How does a small protein hold on to an exposed strand edge and, right beside it, a helix that mixes greasy side chains with charged ones? That was the problem posed by this site on a bacterial endoribonuclease L-PSP family protein. Each effect described here came from a computed assessment of a predicted interface, so neither structures nor outcomes were measured.

The target sequence was: MLEGTIEEQTHQVMKNLHRVLGKEGIEFKNVVKATIYLTDMSHYSTVSEIYGSYFQEPYPAREAVCVKELPLGARVEISLIASK

The starting minibinder, 69 residues long, was: MNRVEFLAGLIYPSAAAARRVARRRAIQIVREANRALDLPVEVSEDQYEIRIIRLASGRYTYSVVFRIR

Modelled complex:
Amino acid sequence: MLEGTIEEQTHQVMKNLHRVLGKEGIEFKNVVKATIYLTDMSHYSTVSEIYGSYFQEPYPAREAVCVKELPLGARVEISLIASK
Amino acid sequence: MNRVEFLAGLIYPSAAAARRVARRRAIQIVREANRALDLPVEVSEDQYEIRIIRLASGRYTYSVVFRIR
Repeated sequence: MLEGTIEEQTHQVMKNLHRVLGKEGIEFKNVVKATIYLTDMSHYSTVSEIYGSYFQEPYPAREAVCVKELPLGARVEISLIASK
Repeated sequence: MNRVEFLAGLIYPSAAAARRVARRRAIQIVREANRALDLPVEVSEDQYEIRIIRLASGRYTYSVVFRIR
């Protein structure tokens, strides 16, 4: 998942998360918290908009953190907490 | 690593009871997620973590963390 624009990578992350949640019968509306990790704050608005496009009210608690690096050279990582 | 933490919806009288259910659930979650992501279905211990949570009541719940490679 190290290829593509930041937009493409963010969409792929969200799609992978959706697939994993779906196997458990869980939808994005069941997410209670999300943490977005970035390596470059210049990507913040783009990543935030794409992330948000997958959710509807009520929105999960959210935080964004800029870190020096992520494993395997990733530019974005997203961690979700979900409850059915 | 991208990850999802799944919170259990049930409460258990002991940590041991919660752990037994959580282990079975974690293996199921990992297999299903691997399939969803077109990964080998073999379960690896580095793909998940079980957290046992003691409640104020003295009873227990759990969560399962799945790590996306």

In the starting model, the binder's first strand paired with the target's strand through backbone hydrogen bonds to I78, L80 and A82. The binder's helix lay against the target's helix, which presented hydrophobic V20 alongside charged R19, K23 and E24. Each step mutated the current lead, meaning the best binder so far, and was compared with it.

The first step, R35→E, was expected to enhance affinity. On the binder's helix, arginine had only grazed the target's K23, whereas glutamate formed a salt bridge with it. Trading a like charge for an opposite one probably explained the gain, and this variant became the current lead.

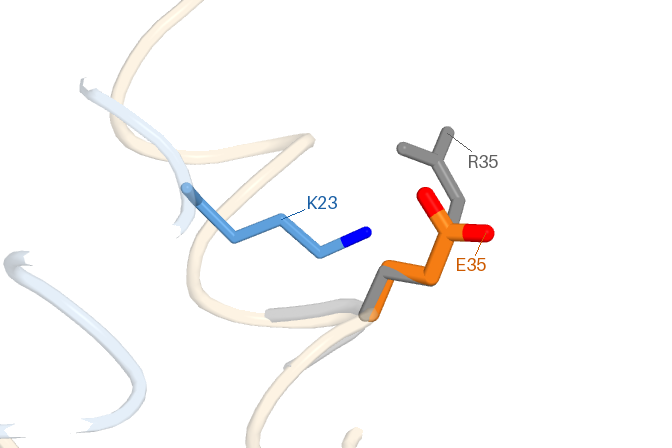
R35→E beside target K23, with the old side chain gray, the new one orange and the target's residue blue. Only one of the repeated predictions is pictured each time, with dashes for its possible hydrogen bonds; the text follows the consensus of the predictions, so the two can differ.

With L7→I, in the binder's first strand, predicted affinity was far lower. Leucine had rested against target I81 and S83 while its backbone bonded to A82; the isoleucine variant could not be placed reliably. Branching next to the backbone may have fitted poorly here. Leucine stayed.

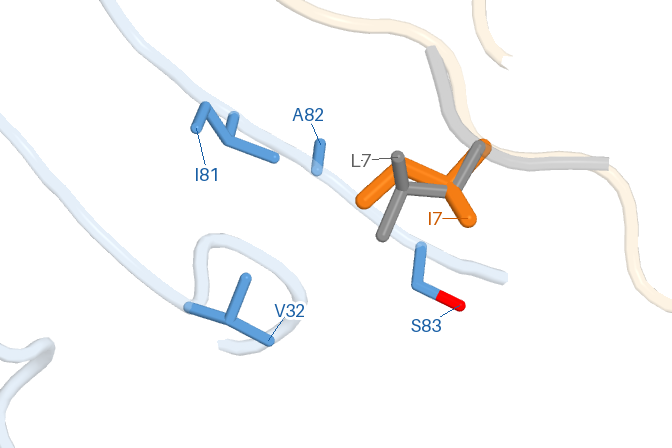
L7→I laid onto the earlier design's pose, with target V32, I81, A82 and S83.

Next came I29→R and L37→Y on the binder's helix, together predicted to be damaging. The binder adopted a different pose. Position 37 lost its packing against target N16 and V20, and position 29 went from brushing target E24 to brushing the target's own Y37. Neither mutation could be blamed alone, and both were dropped.

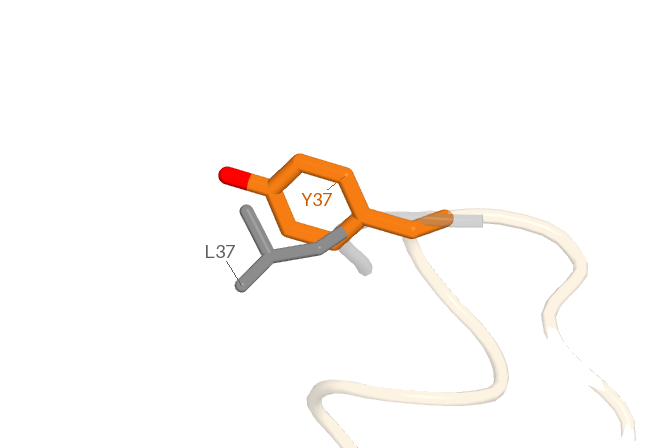
L37→Y, with the old binder laid onto the new pose and no target residue near enough to draw.

Shortening an acid on the helix, E32→D, was predicted to be advantageous. Both side chains lay against target K23, close to the like charge of E24, and binder R25 actually lost its salt bridge to E24. The contacts did not explain the improvement, but D32 was carried forward.

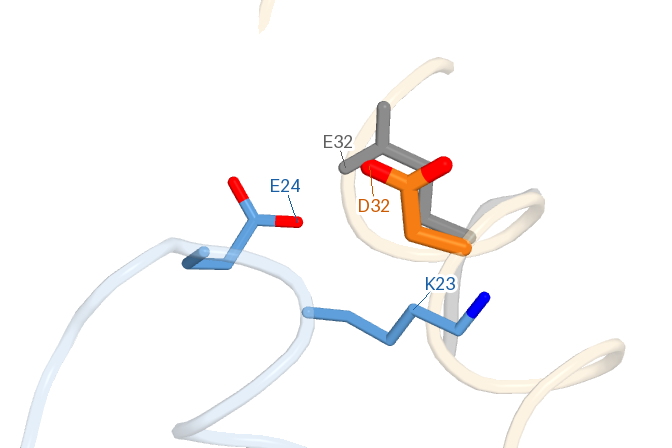
E32→D with target K23 and E24.

R3→I was expected to reduce affinity sharply. Arginine had sat within the paired strand, its backbone bonded to target I78 and L80, and had packed against S79. With isoleucine, no dependable pose emerged. Perhaps a long, polar side chain better suited the surface around that serine. R3 remained.

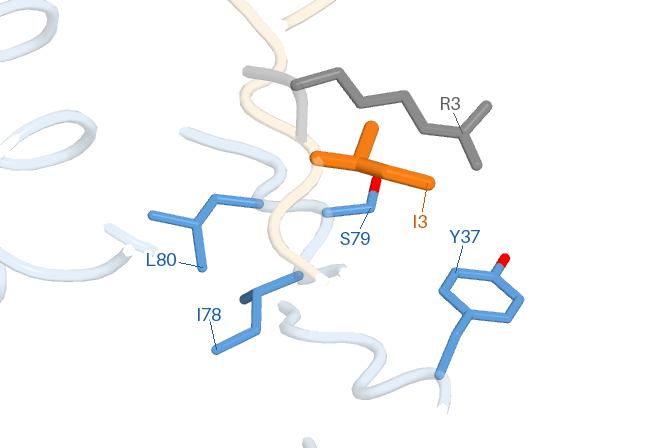
R3→I superimposed on the earlier design's pose, with target Y37, I78, S79 and L80.

Predicted affinity was higher after I11→E, in a binder loop. Neither residue made lasting contact with the target, but binder R25 regained its salt bridge to target E24, and binder D32 now touched E24 too. The benefit was presumably indirect, and E11 joined the current lead.

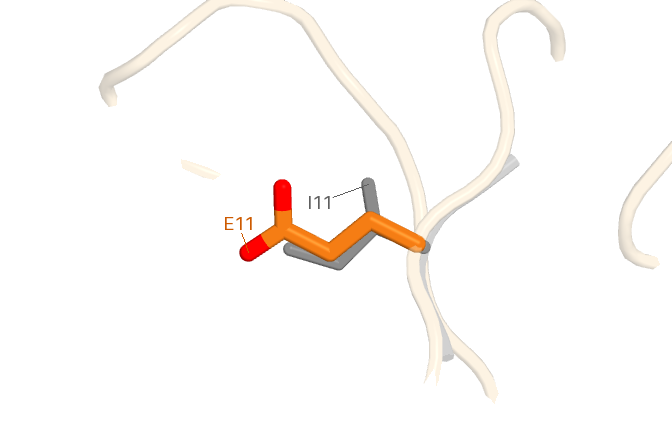
I11→E, with no target residue close enough to be shown.

Back on the first strand, E5→S was predicted to be severely damaging. Serine kept the backbone bonds to target L80 and A82 and the packing against I81. Elsewhere, binder F6 lost target V20 and binder L7 lost S83, while binder R69 gained a backbone hydrogen bond to N16. Those shifts offered only a partial explanation. Glutamate was retained.

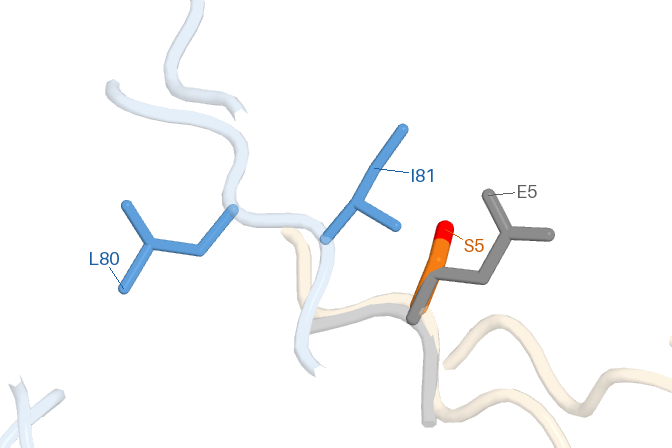
E5→S with target L80 and I81.

The following step combined M1→N with R25→K and left predicted affinity essentially unchanged. Asparagine preserved the backbone hydrogen bond to target E77, and lysine, still positive, preserved the helix's salt bridge to target E24, although binder D32 slipped off that residue. The current lead stood.

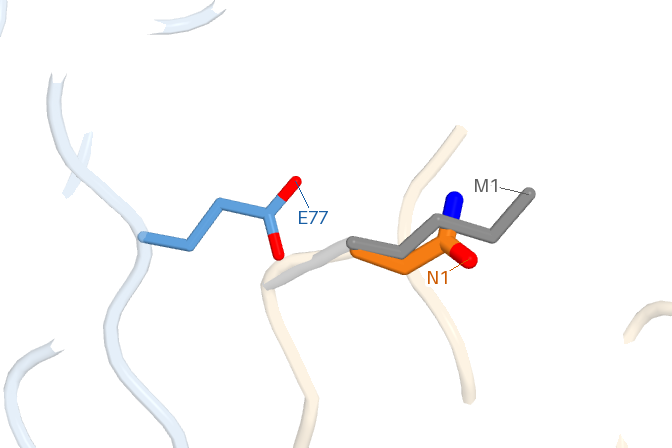
M1→N beside target E77.

At the same terminal position, M1→R gave much lower predicted affinity. One might have expected an arginine to welcome target E77, but no salt bridge appeared, only the same backbone bond. Binder F6 moved from target V20 to L21, which hardly accounted for so large a loss. Methionine stayed.

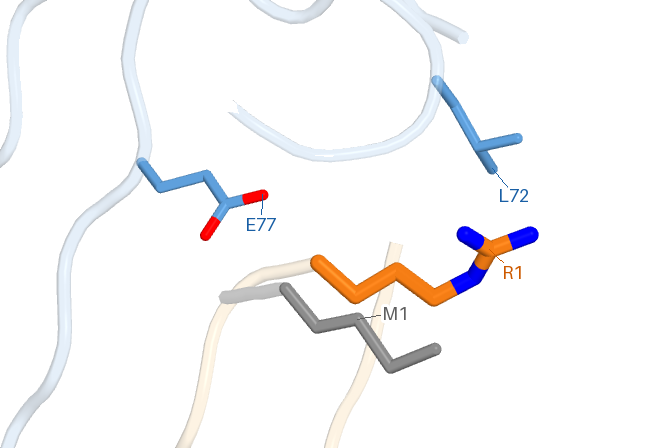
M1→R with target L72 and E77.

L7→V was expected to reduce affinity and was not kept. Valine maintained the backbone bond to target A82 and the contact with S83 but lost I81, plausibly because it was too short to reach. Binder D32 also lost its contact with target E24.

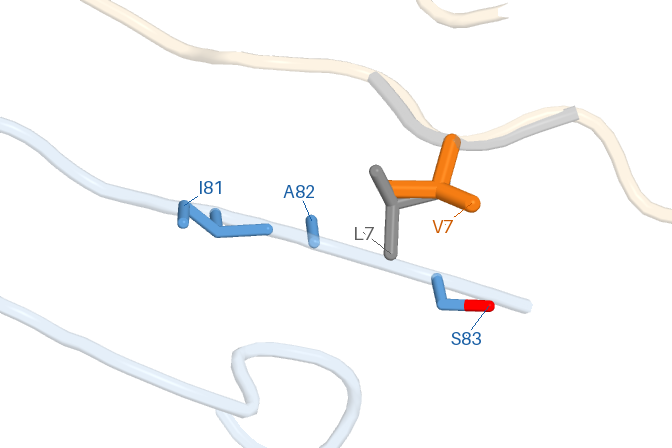
L7→V with target I81, A82 and S83.

On the helix, E35→D was predicted to be tolerated, with no clear gain or loss. Aspartate touched target K23 and formed the salt bridge just as glutamate had, suggesting that charge mattered more than length here. The current lead kept E35.

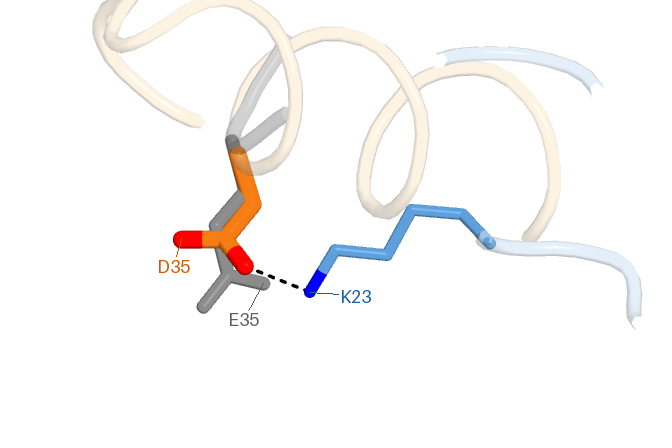
E35→D next to target K23.

One position along, A36→D was expected to reduce affinity greatly. Alanine had nestled against target R19 and K23. Aspartate gained a salt bridge and a backbone hydrogen bond with R19, but binder D32, A33 and E35 lost their packing against target E24, V20 and K23, respectively. The new ion pair apparently came at the cost of a well-seated helix, and alanine remained.

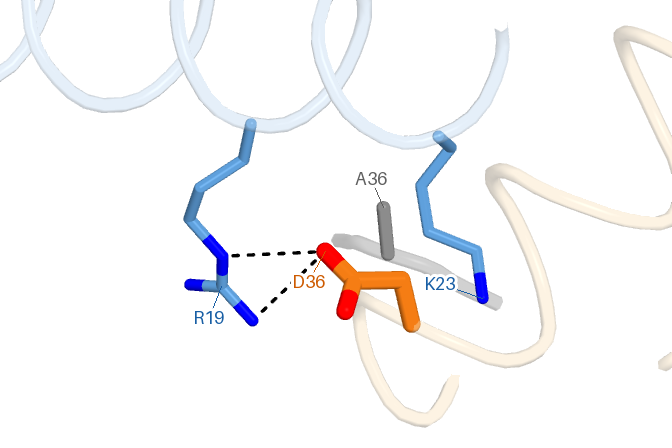
A36→D with target R19 and K23.

For L37→A, predicted affinity was far lower. Leucine had covered N16 and V20 on the target's helix, and without it the binder found no convincing placement. Alanine probably offered too little hydrophobic surface, and the mutation was discarded.

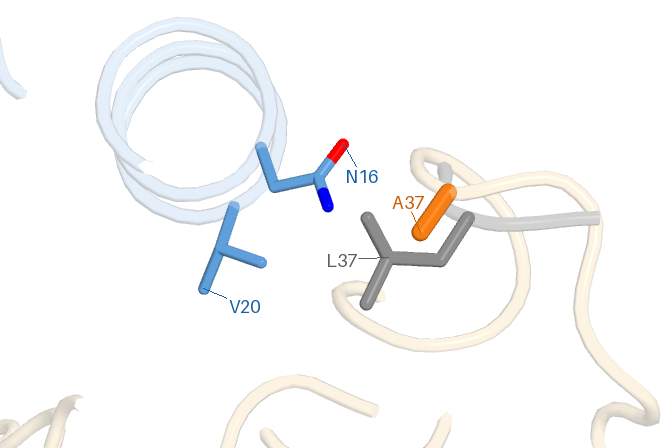
L37→A overlaid on the earlier design's pose, with target N16 and V20.

The reversion D32→E was predicted to be damaging. Glutamate still lay against target K23 and near the negative charge of E24, but no longer packed against E24. The shorter acid was thus favored in both directions, for reasons the contacts left unclear, and it stayed.

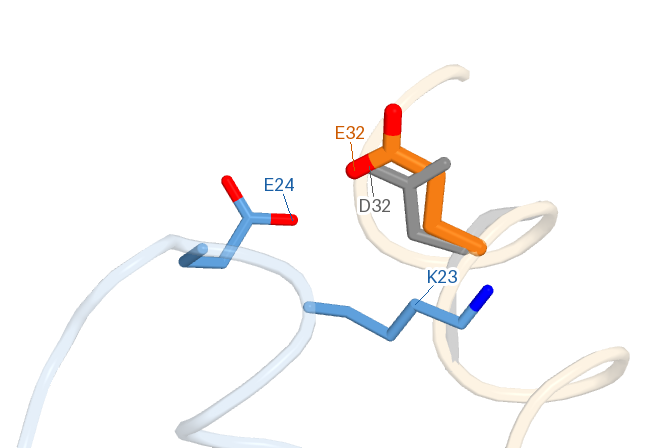
D32→E with target K23 and E24.

With L7→P, predicted affinity was lower. Proline has no amide hydrogen to donate, which likely explained why the backbone bond to target A82 gave way to simple packing. Contacts with I81 and S83 vanished too. Binder L37 gained target R19, but binder F6 lost V20, and binder R25 and D32 lost their hold on E24. Leucine again stayed.

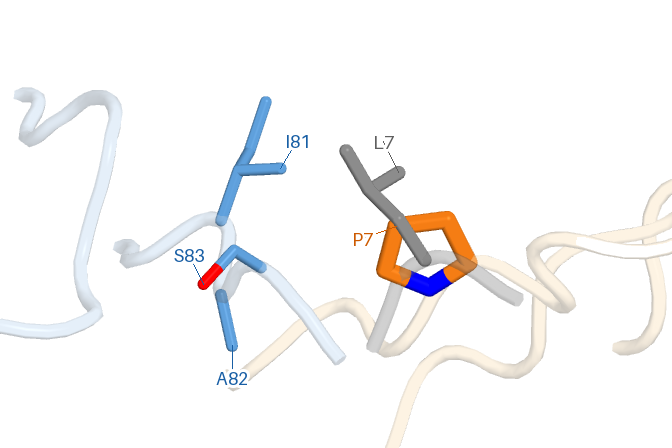
L7→P with target I81, A82 and S83.

V4→I and F66→L, in the binder's first and third strands, were together expected to enhance affinity. Valine had merely skimmed target L17, V20, L21 and L80; isoleucine packed against the first three, while L66 touched V20 more lightly than phenylalanine had. Binder A36 gained contact with V20 as binder F6 and I68 lost it, and binder I29 left target E24. Better filling of the hydrophobic patch was a plausible cause, though neither mutation was tested alone. Both were kept.

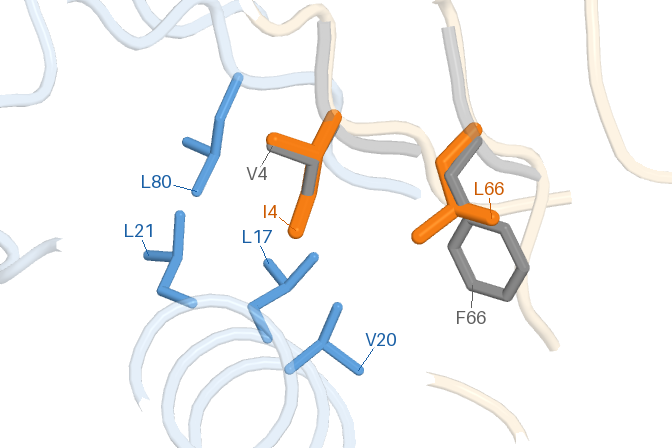
V4→I and F66→L with target L17, V20, L21 and L80.

That variant was the best overall. It carried V4→I, I11→E, E32→D, R35→E and F66→L, and its predicted affinity was far higher than that of the start.

Its sequence was: MNRIEFLAGLEYPSAAAARRVARRRAIQIVRDANEALDLPVEVSEDQYEIRIIRLASGRYTYSVVLRIR

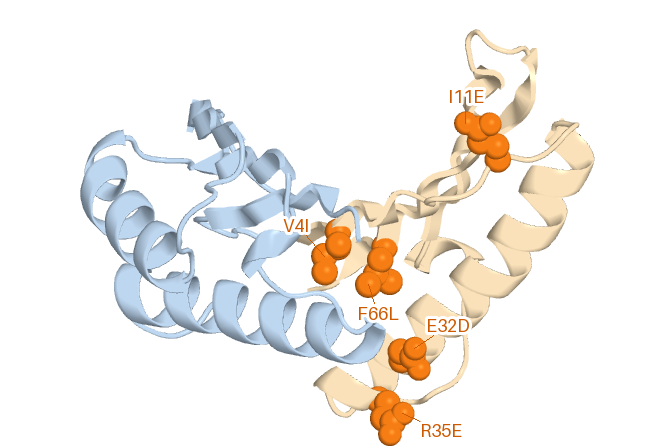
The whole final complex, with the target pale blue, the binder pale orange and side chains differing from the start as orange spheres.

So what did this target want from a binder? The predictions favored a strand paired with target I78, L80 and A82 through binder positions 3, 5 and 7, with arginine, glutamate and leucine as the preferred side chains. Around target V20 they favored hydrophobic cover from binder L37 and from I4 in combination with L66, with a small alanine at 36. Near target K23 they favored either acid at binder position 35 and aspartate at 32, while a positive residue at 25 paired with target E24 and glutamate suited the loop at 11. They argued against isoleucine at 3, serine at 5, and isoleucine, valine or proline at 7, as well as trimming L37 to alanine. And they warned against arginine at 1 or aspartate at 36, however inviting the opposite charge nearby looked.